Scientist: The target is a DUF5655 domain-containing protein from Nocardia: MDERAVERLFADRPDALRLFRAFVPRIVELGGIGAEVMKTQVSFGADRKFAWLWPLPVSRGTPPDVLMLTLVTRSRFTDPLIRSAEQNRPGTWTLQVRITDESVIEHVLDAGWLDAAYDFGLGS

The starting antibody Fv is: VH: QVQLVQSGAEVKKPGASVKVSCKASGYTSDFDFFHWVRQAPGQGLEWMGRIFSLDGITKYAPRLQDRVTMTRDTSTSTVYMELSSLRSEDTAVYYCARSNFLNYFGEFVWGQGTTVTVSS VL: DVVMTQSPLSLPVTLGQPASISCKSSQSLSENREMYNLNWFQQRPGQSPRRLIYKRDTLDSGVPDRFSGSGSGTDFTLKISRVEAEDVGVYYCMQDVRLTYTFGQGTRLEIK

This is the structural model for those sequences.
Amino acid sequence: MDERAVERLFADRPDALRLFRAFVPRIVELGGIGAEVMKTQVSFGADRKFAWLWPLPVSRGTPPDVLMLTLVTRSRFTDPLIRSAEQNRPGTWTLQVRITDESVIEHVLDAGWLDAAYDFGLGS
Amino acid sequence: QVQLVQSGAEVKKPGASVKVSCKASGYTSDFDFFHWVRQAPGQGLEWMGRIFSLDGITKYAPRLQDRVTMTRDTSTSTVYMELSSLRSEDTAVYYCARSNFLNYFGEFVWGQGTTVTVSS
Amino acid sequence: DVVMTQSPLSLPVTLGQPASISCKSSQSLSENREMYNLNWFQQRPGQSPRRLIYKRDTLDSGVPDRFSGSGSGTDFTLKISRVEAEDVGVYYCMQDVRLTYTFGQGTRLEIK
Repeated sequence: MDERAVERLFADRPDALRLFRAFVPRIVELGGIGAEVMKTQVSFGADRKFAWLWPLPVSRGTPPDVLMLTLVTRSRFTDPLIRSAEQNRPGTWTLQVRITDESVIEHVLDAGWLDAAYDFGLGS
Repeated sequence: QVQLVQSGAEVKKPGASVKVSCKASGYTSDFDFFHWVRQAPGQGLEWMGRIFSLDGITKYAPRLQDRVTMTRDTSTSTVYMELSSLRSEDTAVYYCARSNFLNYFGEFVWGQGTTVTVSS
Repeated sequence: DVVMTQSPLSLPVTLGQPASISCKSSQSLSENREMYNLNWFQQRPGQSPRRLIYKRDTLDSGVPDRFSGSGSGTDFTLKISRVEAEDVGVYYCMQDVRLTYTFGQGTRLEIK
């Protein structure tokens, strides 16, 4: 029984944890989603995994209390909030977004990035 | 360890409403789902719906969505199910159950059940 | 709406013999084990249900290993390798991979 795993993952990261709690309901609303709390991240999947939330590792000169979002999609997206977009396989893009506040969550949703990742998770 | 304790038996007339409570004790999580499942005498289990602890958002079985309302009170760790416009076929044992969205290994725990009898 | 259909609905079994319960869904369920949300529940006489198996084939805590789950697509099976007296009760499959959850009708297991 490991119901405190999320608290341990986000230990000393109160802003990242708050943003994680704000984002999870939006993922749940997609429907048919499973989650897995891993050592360094929480993954979300339907037929396959399509999204990951994780605390930004501590580094020199970077604010340590940041929530990271990784999405896998079929399409490339270009936006100032996308910190990286890499094509690891033909037709598959991995996007990374820094979630610094709730408005970034709304932008991810409004821009259709989460829906696009969910379509990938469903096998589209 | 999570335990679920439900409110006592109810006897109602057709057309009335019933509100059943389910109090969770022990370790609880914002990521808990609380489900309501009913069982008419001699019949199988019927899922009625669920509520997510974190935001209170509900999903209801389509057959019941016009008559069922689920709410929660996070300060008392209690969830409620209200069923309106009762009919004799709503006579059943009503169970609450808990699952956790982030921990598939967590217990799927059932309350003791609440008997609701609808008779004229 | 996903419909879960169990067979048989009544299953008399001799103590110590195997038992097998079938559950069929009206729609294909995912074959990815992590996203394969097919559950089995046991309800002993006069008791609340309890979960036996989740994710098609994973035993819940405290469930004896004489219980096993299998299947894919639309066809699923619960097996008891050697039926014991305490196994008397009703067994339900449940899917939770769609927006709503549904149970099968139940299979009543009885000792002959």

Where do they meet?

Colleague: Heavy-chain loops cover a target helix bearing Phe20, Val24, Pro25 and Val28, and reach the neighboring strands. This hydrophobic patch is flanked by target Arg21 and Glu29. The light chain meets the target loop around Asp47. Numbering is sequential along each chain, rather than by an antibody scheme. All structures and shifts in binding here are computed, not measured.

Scientist: What comes of heavy-chain E107V with light-chain N32S+M35N?

Colleague: Predicted binding is much weaker than at the start. Light-chain Asn32 originally rests against target Asp47, and light-chain Met35 spans target Gly34 and Gly45 through Asp47; heavy-chain Glu107 has no steady partner. Shorter side chains may lose that coverage, but the design cannot be placed reliably.

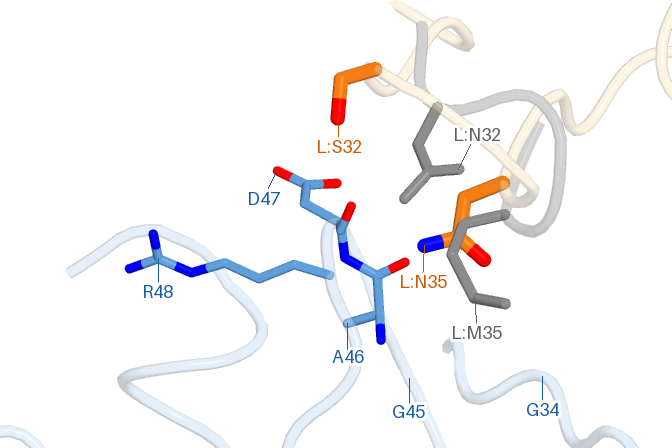
Light-chain N32S+M35N overlaid on the earlier pose near target Gly34 and Asp47, with old side chains gray, new ones orange and target residues blue. These views use one predicted model apiece and draw its polar contacts as dashes; the description keeps to bonds found in a majority of the models.

Scientist: And heavy-chain F101M with light-chain M35D?

Colleague: That is a far poorer predicted binder, with no dependable pose. Heavy-chain Phe101, in CDR-H3, lies between helix and strands against target Val24, Val28, Ile33, Ala35 and Phe44. Methionine may fill that space badly, or the new aspartate may repel target Asp47.

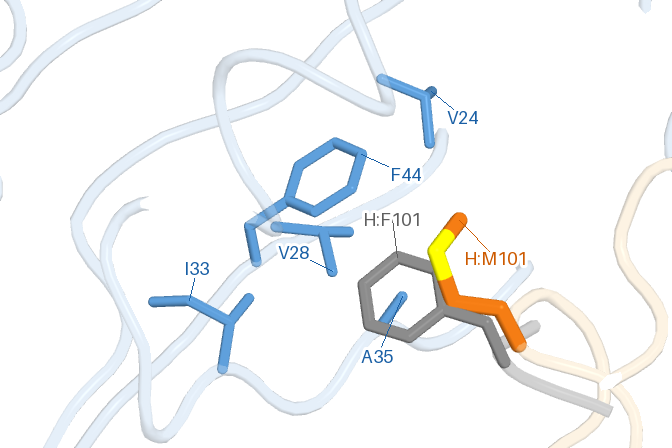
Heavy-chain F101M with target Val24, Val28 and Phe44.

Scientist: What about heavy-chain F101V+N103S with light-chain M35N?

Colleague: Predicted binding is greatly reduced, and the new contacts are uncertain. Heavy-chain Asn103 only grazes target Asp2 and Glu3, so losing the well-connected phenylalanine and methionine seems the likelier cause.

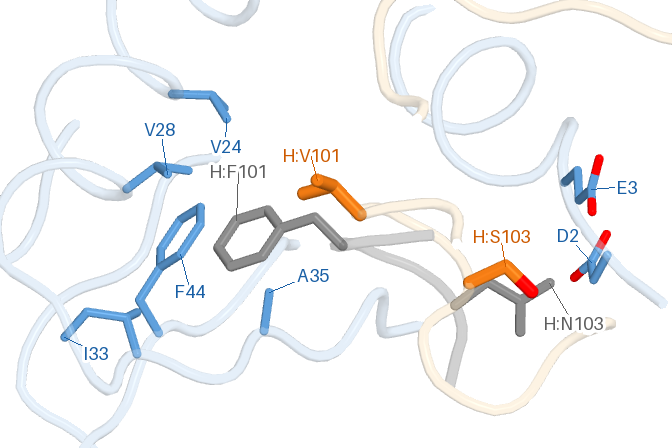
Heavy-chain F101V+N103S overlaid on the earlier pose near target Glu3, Val28 and Phe44.

Scientist: How does heavy-chain Y104S fare?

Colleague: Predicted binding is improved, making this the running best. The CDR-H3 tyrosine lies against target Gly34, whereas serine just brushes target Ala35. Heavy-chain Asn103 gains contact with target Met1, while light-chain Met35 loses target Gly34 and Gly45. A smaller residue may let the loop settle beside the strand.

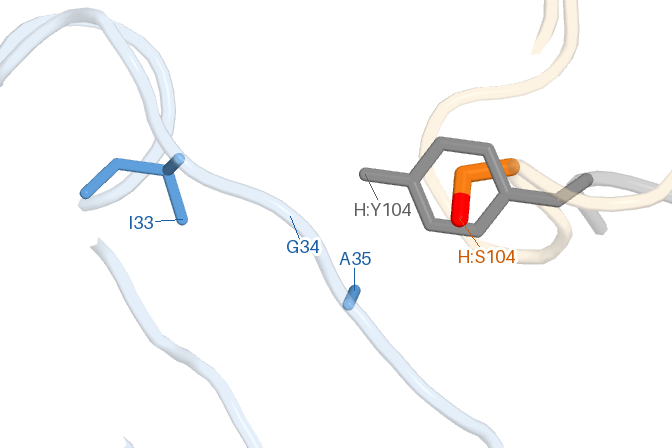
Heavy-chain Y104S beside target Ile33, Gly34 and Ala35.

Scientist: Keeping that serine, what does heavy-chain F52Y do?

Colleague: The design is predicted to bind far more weakly. This CDR-H2 phenylalanine sits against target Val24 and Val28. Tyrosine yields no trustworthy pose, but burying its hydroxyl against nonpolar side chains could be costly.

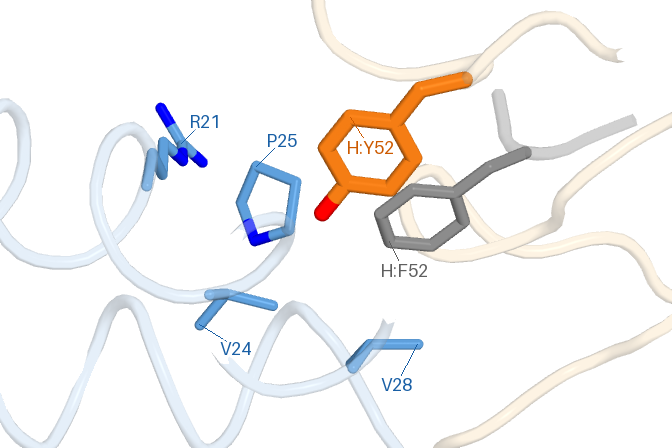
Heavy-chain F52Y near target Val24, Pro25 and Val28.

Scientist: And heavy-chain F31V+F33W, in CDR-H1?

Colleague: Predicted binding is much weaker, and the antibody sits differently. Heavy-chain position 31 trades target Phe20 and Val24 for glancing contact with Glu3 and Arg21, while position 33 moves from target Val28 to Pro25. Shrinking one side chain and enlarging the other probably spoils the fit to the helix.

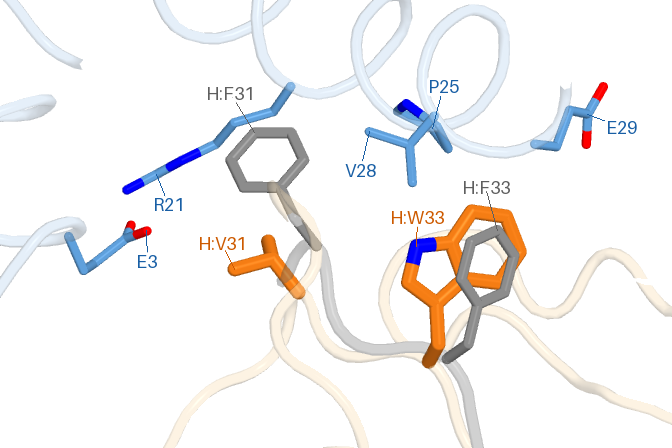
Heavy-chain F31V+F33W near target Glu3, Arg21 and Pro25, with the old binder overlaid on the new pose.

Scientist: What about heavy-chain F101I alone?

Colleague: It is expected to be a much weaker binder. In an altered pose, isoleucine touches target Val24, Pro25 and Val28 but loses Ile33, Ala35 and Phe44. Hydrophobicity alone seems insufficient: bridging helix and strands apparently takes the ring's reach and shape.

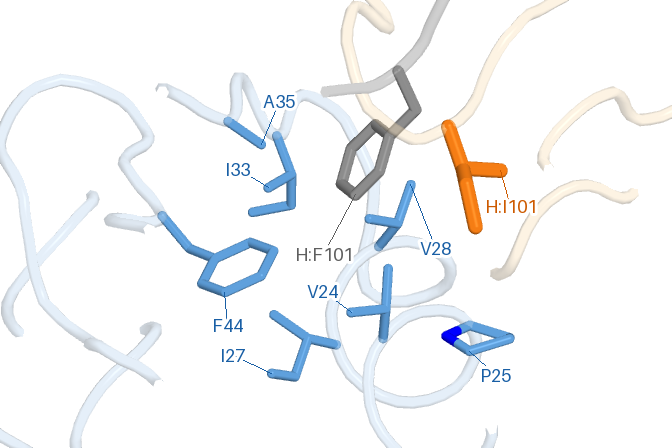
Heavy-chain F101I with target Val24, Val28, Ile33 and Phe44.

Scientist: And heavy-chain F101V+G106E with light-chain E34D?

Colleague: Predicted binding is sharply reduced, leaving the placement unresolved. Neither heavy-chain Gly106 nor light-chain Glu34 steadily touches the target beforehand. The missing ring is again a suspect, though the other changes could disturb their loops.

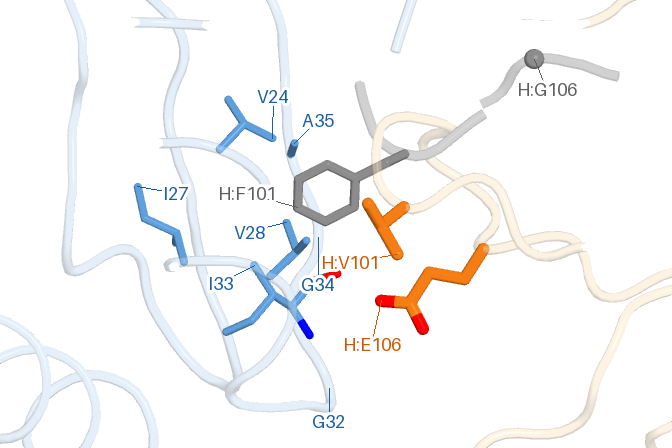
Heavy-chain F101V+G106E near target Val28, Ile33 and Ala35.

Scientist: What does light-chain E34D do by itself?

Colleague: It gives a poorer predicted binder. This shortens a CDR-L1 side chain while keeping its charge. Neither version holds a lasting target contact, so contacts don't explain the loss.

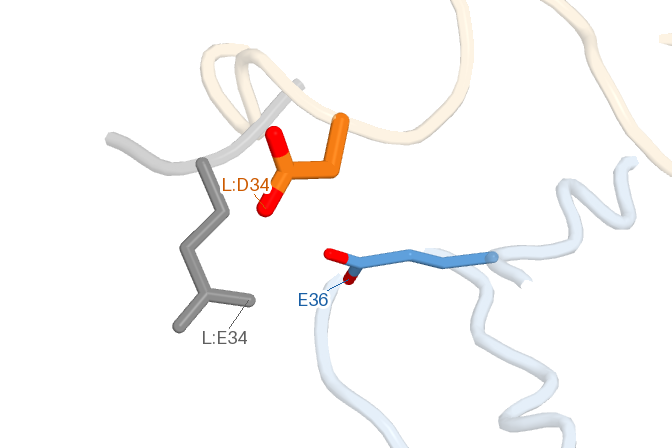
Light-chain E34D near target Glu36, with the old binder overlaid on the new pose.

Scientist: How about heavy-chain F33I with light-chain E31N+R33H?

Colleague: Predicted binding is far weaker, with no reliable arrangement. Heavy-chain Phe33 leans on target Val28, while both original light-chain residues only skim target Asp47. Losing the aromatic contact may matter most, but the effects aren't separated.

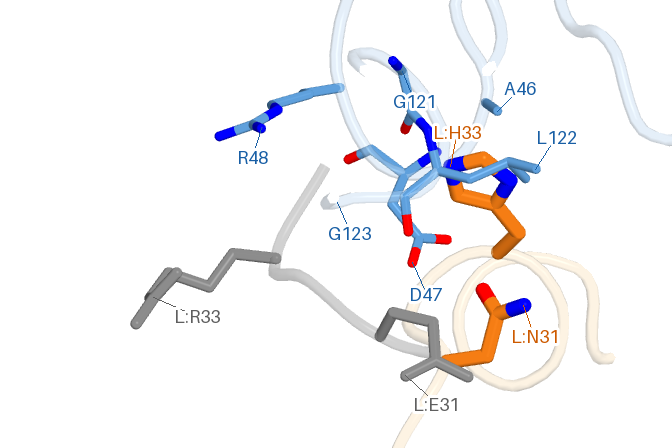
Light-chain E31N+R33H overlaid on the earlier pose near target Asp47 and Arg48.

Scientist: And heavy-chain L54V+F101K?

Colleague: This is a much poorer predicted binder, of uncertain pose. Heavy-chain Leu54 reaches target Arg21 and Pro25, which valine may be too short to do. Lysine would also bring a charge into the phenylalanine's hydrophobic seat.

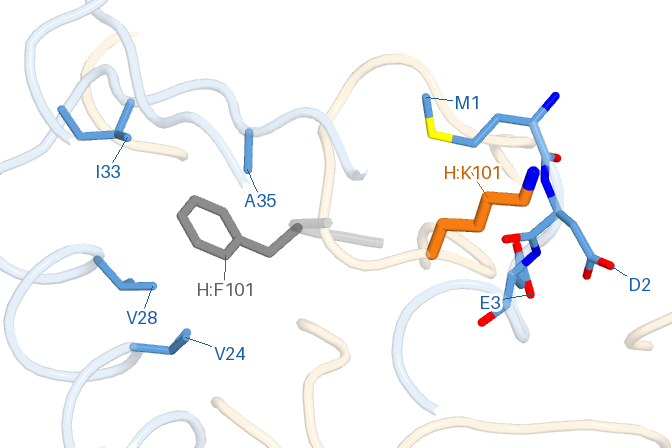
Heavy-chain F101K overlaid on the earlier pose near target Val24, Val28 and Ile33.

Scientist: What happens with heavy-chain N103G and light-chain E34D?

Colleague: Predicted binding is greatly reduced, and no clear pose emerges. Since light-chain E34D alone costs less, the glycine probably adds harm, perhaps by removing the asparagine's contact with target Met1 or loosening CDR-H3.

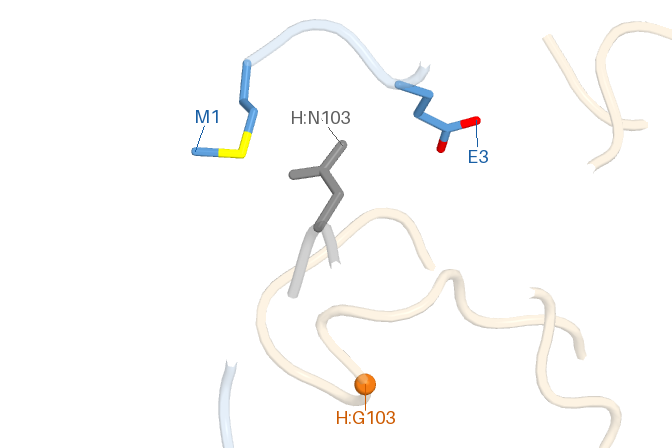
Heavy-chain N103G overlaid on the earlier pose near target Met1 and Glu3.

Scientist: And the charge reversal heavy-chain D55K?

Colleague: It is predicted to bind much more weakly. The CDR-H2 aspartate rests on target Pro25; where lysine sits is unclear. Repulsion from nearby target Arg21 is one possible reason.

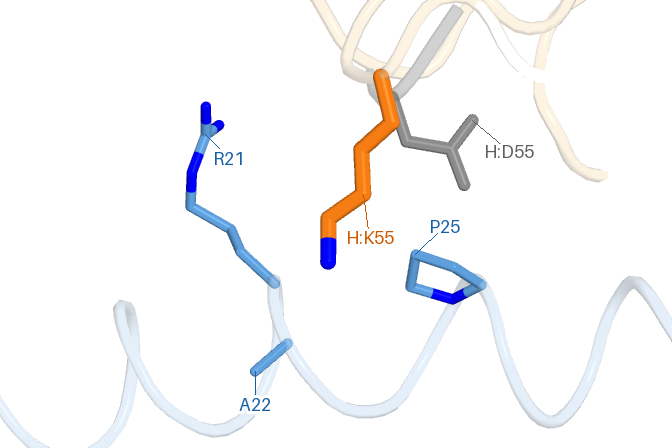
Heavy-chain D55K overlaid on the earlier pose near target Arg21 and Pro25.

Scientist: What of heavy-chain F52W+I57L+K59A?

Colleague: Predicted binding is much weaker, without a convincing pose. Beforehand, heavy-chain Ile57 only brushes target Glu29, and heavy-chain Lys59 has no regular partner. Tryptophan may crowd target Val24 and Val28, consistent with the tyrosine result at that position.

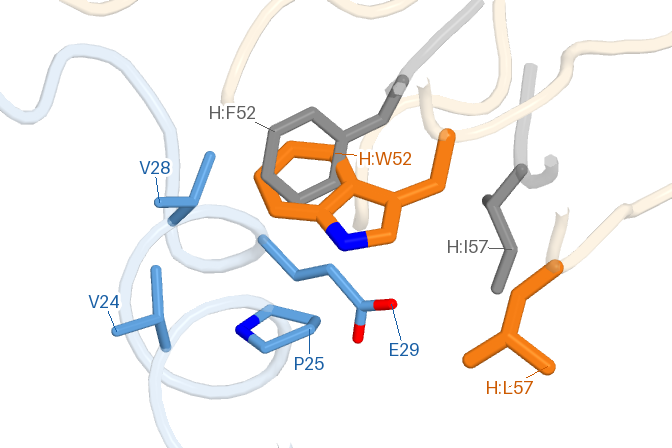
Heavy-chain F52W+I57L near target Val24, Val28 and Glu29.

Scientist: How does light-chain M35Y do?

Colleague: Predicted binding is reduced. Methionine nestles against target Ala46 and Asp47, whereas tyrosine only grazes Gly34, Gly45 and Ala46. Although light-chain Arg98 gains contact with target Gly31, a rigid ring seems to follow this surface less well than a flexible chain.

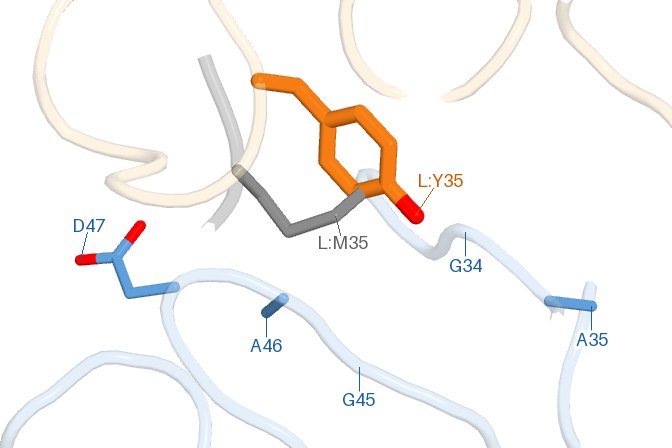
Light-chain M35Y beside target Gly34, Ala46 and Asp47.

Scientist: And heavy-chain F31Y with light-chain N37L+L99G?

Colleague: This design is predicted to bind more tightly and becomes the running best. Heavy-chain Tyr31 keeps target Phe20 and Val24 and adds Val6. Light-chain Leu37 meets target Gly32, where asparagine had no steady contact, and light-chain position 99 shifts its faint contact from target Val28 to Gly31 and Gly32.

Elsewhere, heavy-chain Ser104 and light-chain Asn32 gain hydrogen bonds to the target backbone at Ala35 and Asp47, respectively. That asparagine also meets target Arg48, while heavy-chain Asp30 loses its packing against target Arg21. The interface may seat better overall, but no single change can be credited.

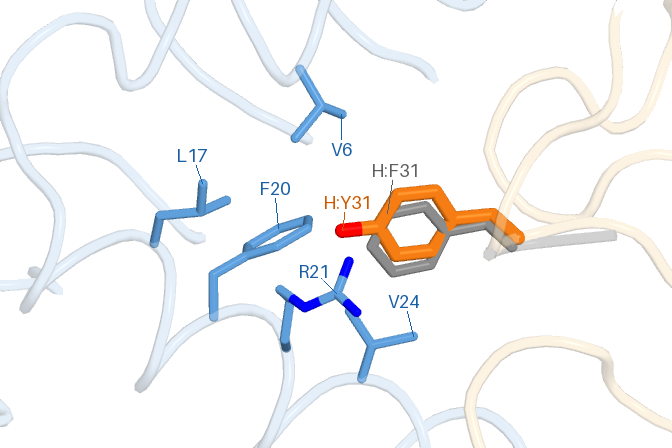
Heavy-chain F31Y with target Val6, Phe20 and Val24.

Scientist: On that design, what does heavy-chain I57R with light-chain Y36N do?

Colleague: Predicted binding is stronger, and both changes are kept. Heavy-chain Ile57 has no steady contact by now, but arginine lies against target Pro25, hydrogen-bonds to its backbone and forms a salt bridge with target Glu29. That plausibly outweighs the nearby positive charge of target Arg26 and light-chain Met35 losing target Asp47. Light-chain position 36 has no persistent contact either way, though it could contribute indirectly.

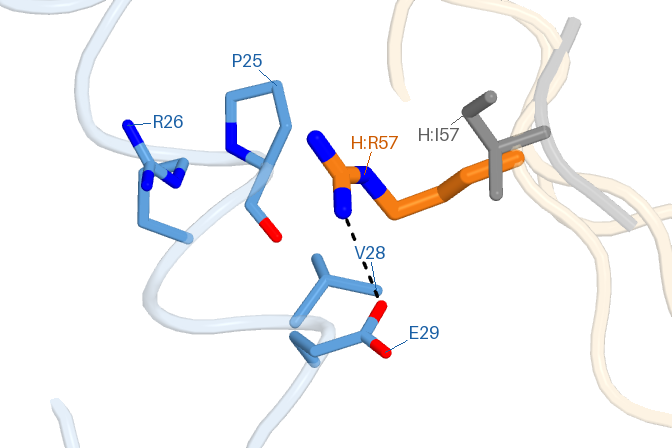
Heavy-chain I57R with target Pro25, Arg26 and Glu29.

Scientist: Which design is best overall?

Colleague: The one carrying heavy-chain F31Y+I57R+Y104S and light-chain Y36N+N37L+L99G. It is a far better predicted binder than the start, with a confidently modelled interface. Its sequence is: VH: QVQLVQSGAEVKKPGASVKVSCKASGYTSDYDFFHWVRQAPGQGLEWMGRIFSLDGRTKYAPRLQDRVTMTRDTSTSTVYMELSSLRSEDTAVYYCARSNFLNSFGEFVWGQGTTVTVSS VL: DVVMTQSPLSLPVTLGQPASISCKSSQSLSENREMNLLNWFQQRPGQSPRRLIYKRDTLDSGVPDRFSGSGSGTDFTLKISRVEAEDVGVYYCMQDVRGTYTFGQGTRLEIK

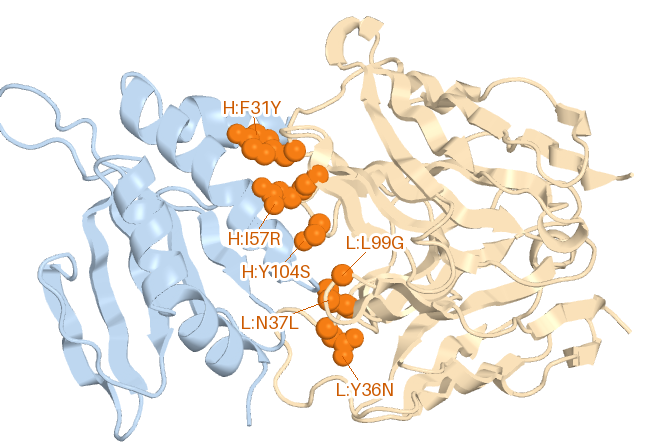
The final complex, with the target pale blue, the binder pale orange and side chains that differ from the start as orange spheres.

Scientist: So what does this target want from a binder?

Colleague: The predictions favor an aromatic core over the hydrophobic helix: heavy-chain Phe101 reaching across to the strands, with Phe33, Phe52 and a ring at 31, supported by Leu54 and Leu102. At the edges, they favor small, polar heavy-chain Ser104 beside the target backbone and flexible light-chain Met35 against target Ala46. Heavy-chain Arg57 facing target Glu29 also appears favorable, though it, heavy-chain Tyr31 and the retained light-chain changes are supported only in combinations.

They disfavor replacing the ring at heavy-chain 101, even with another hydrophobic group, enlarging heavy-chain Phe52, putting lysine at heavy-chain 55, shortening light-chain Glu34, or putting tyrosine at light-chain 35.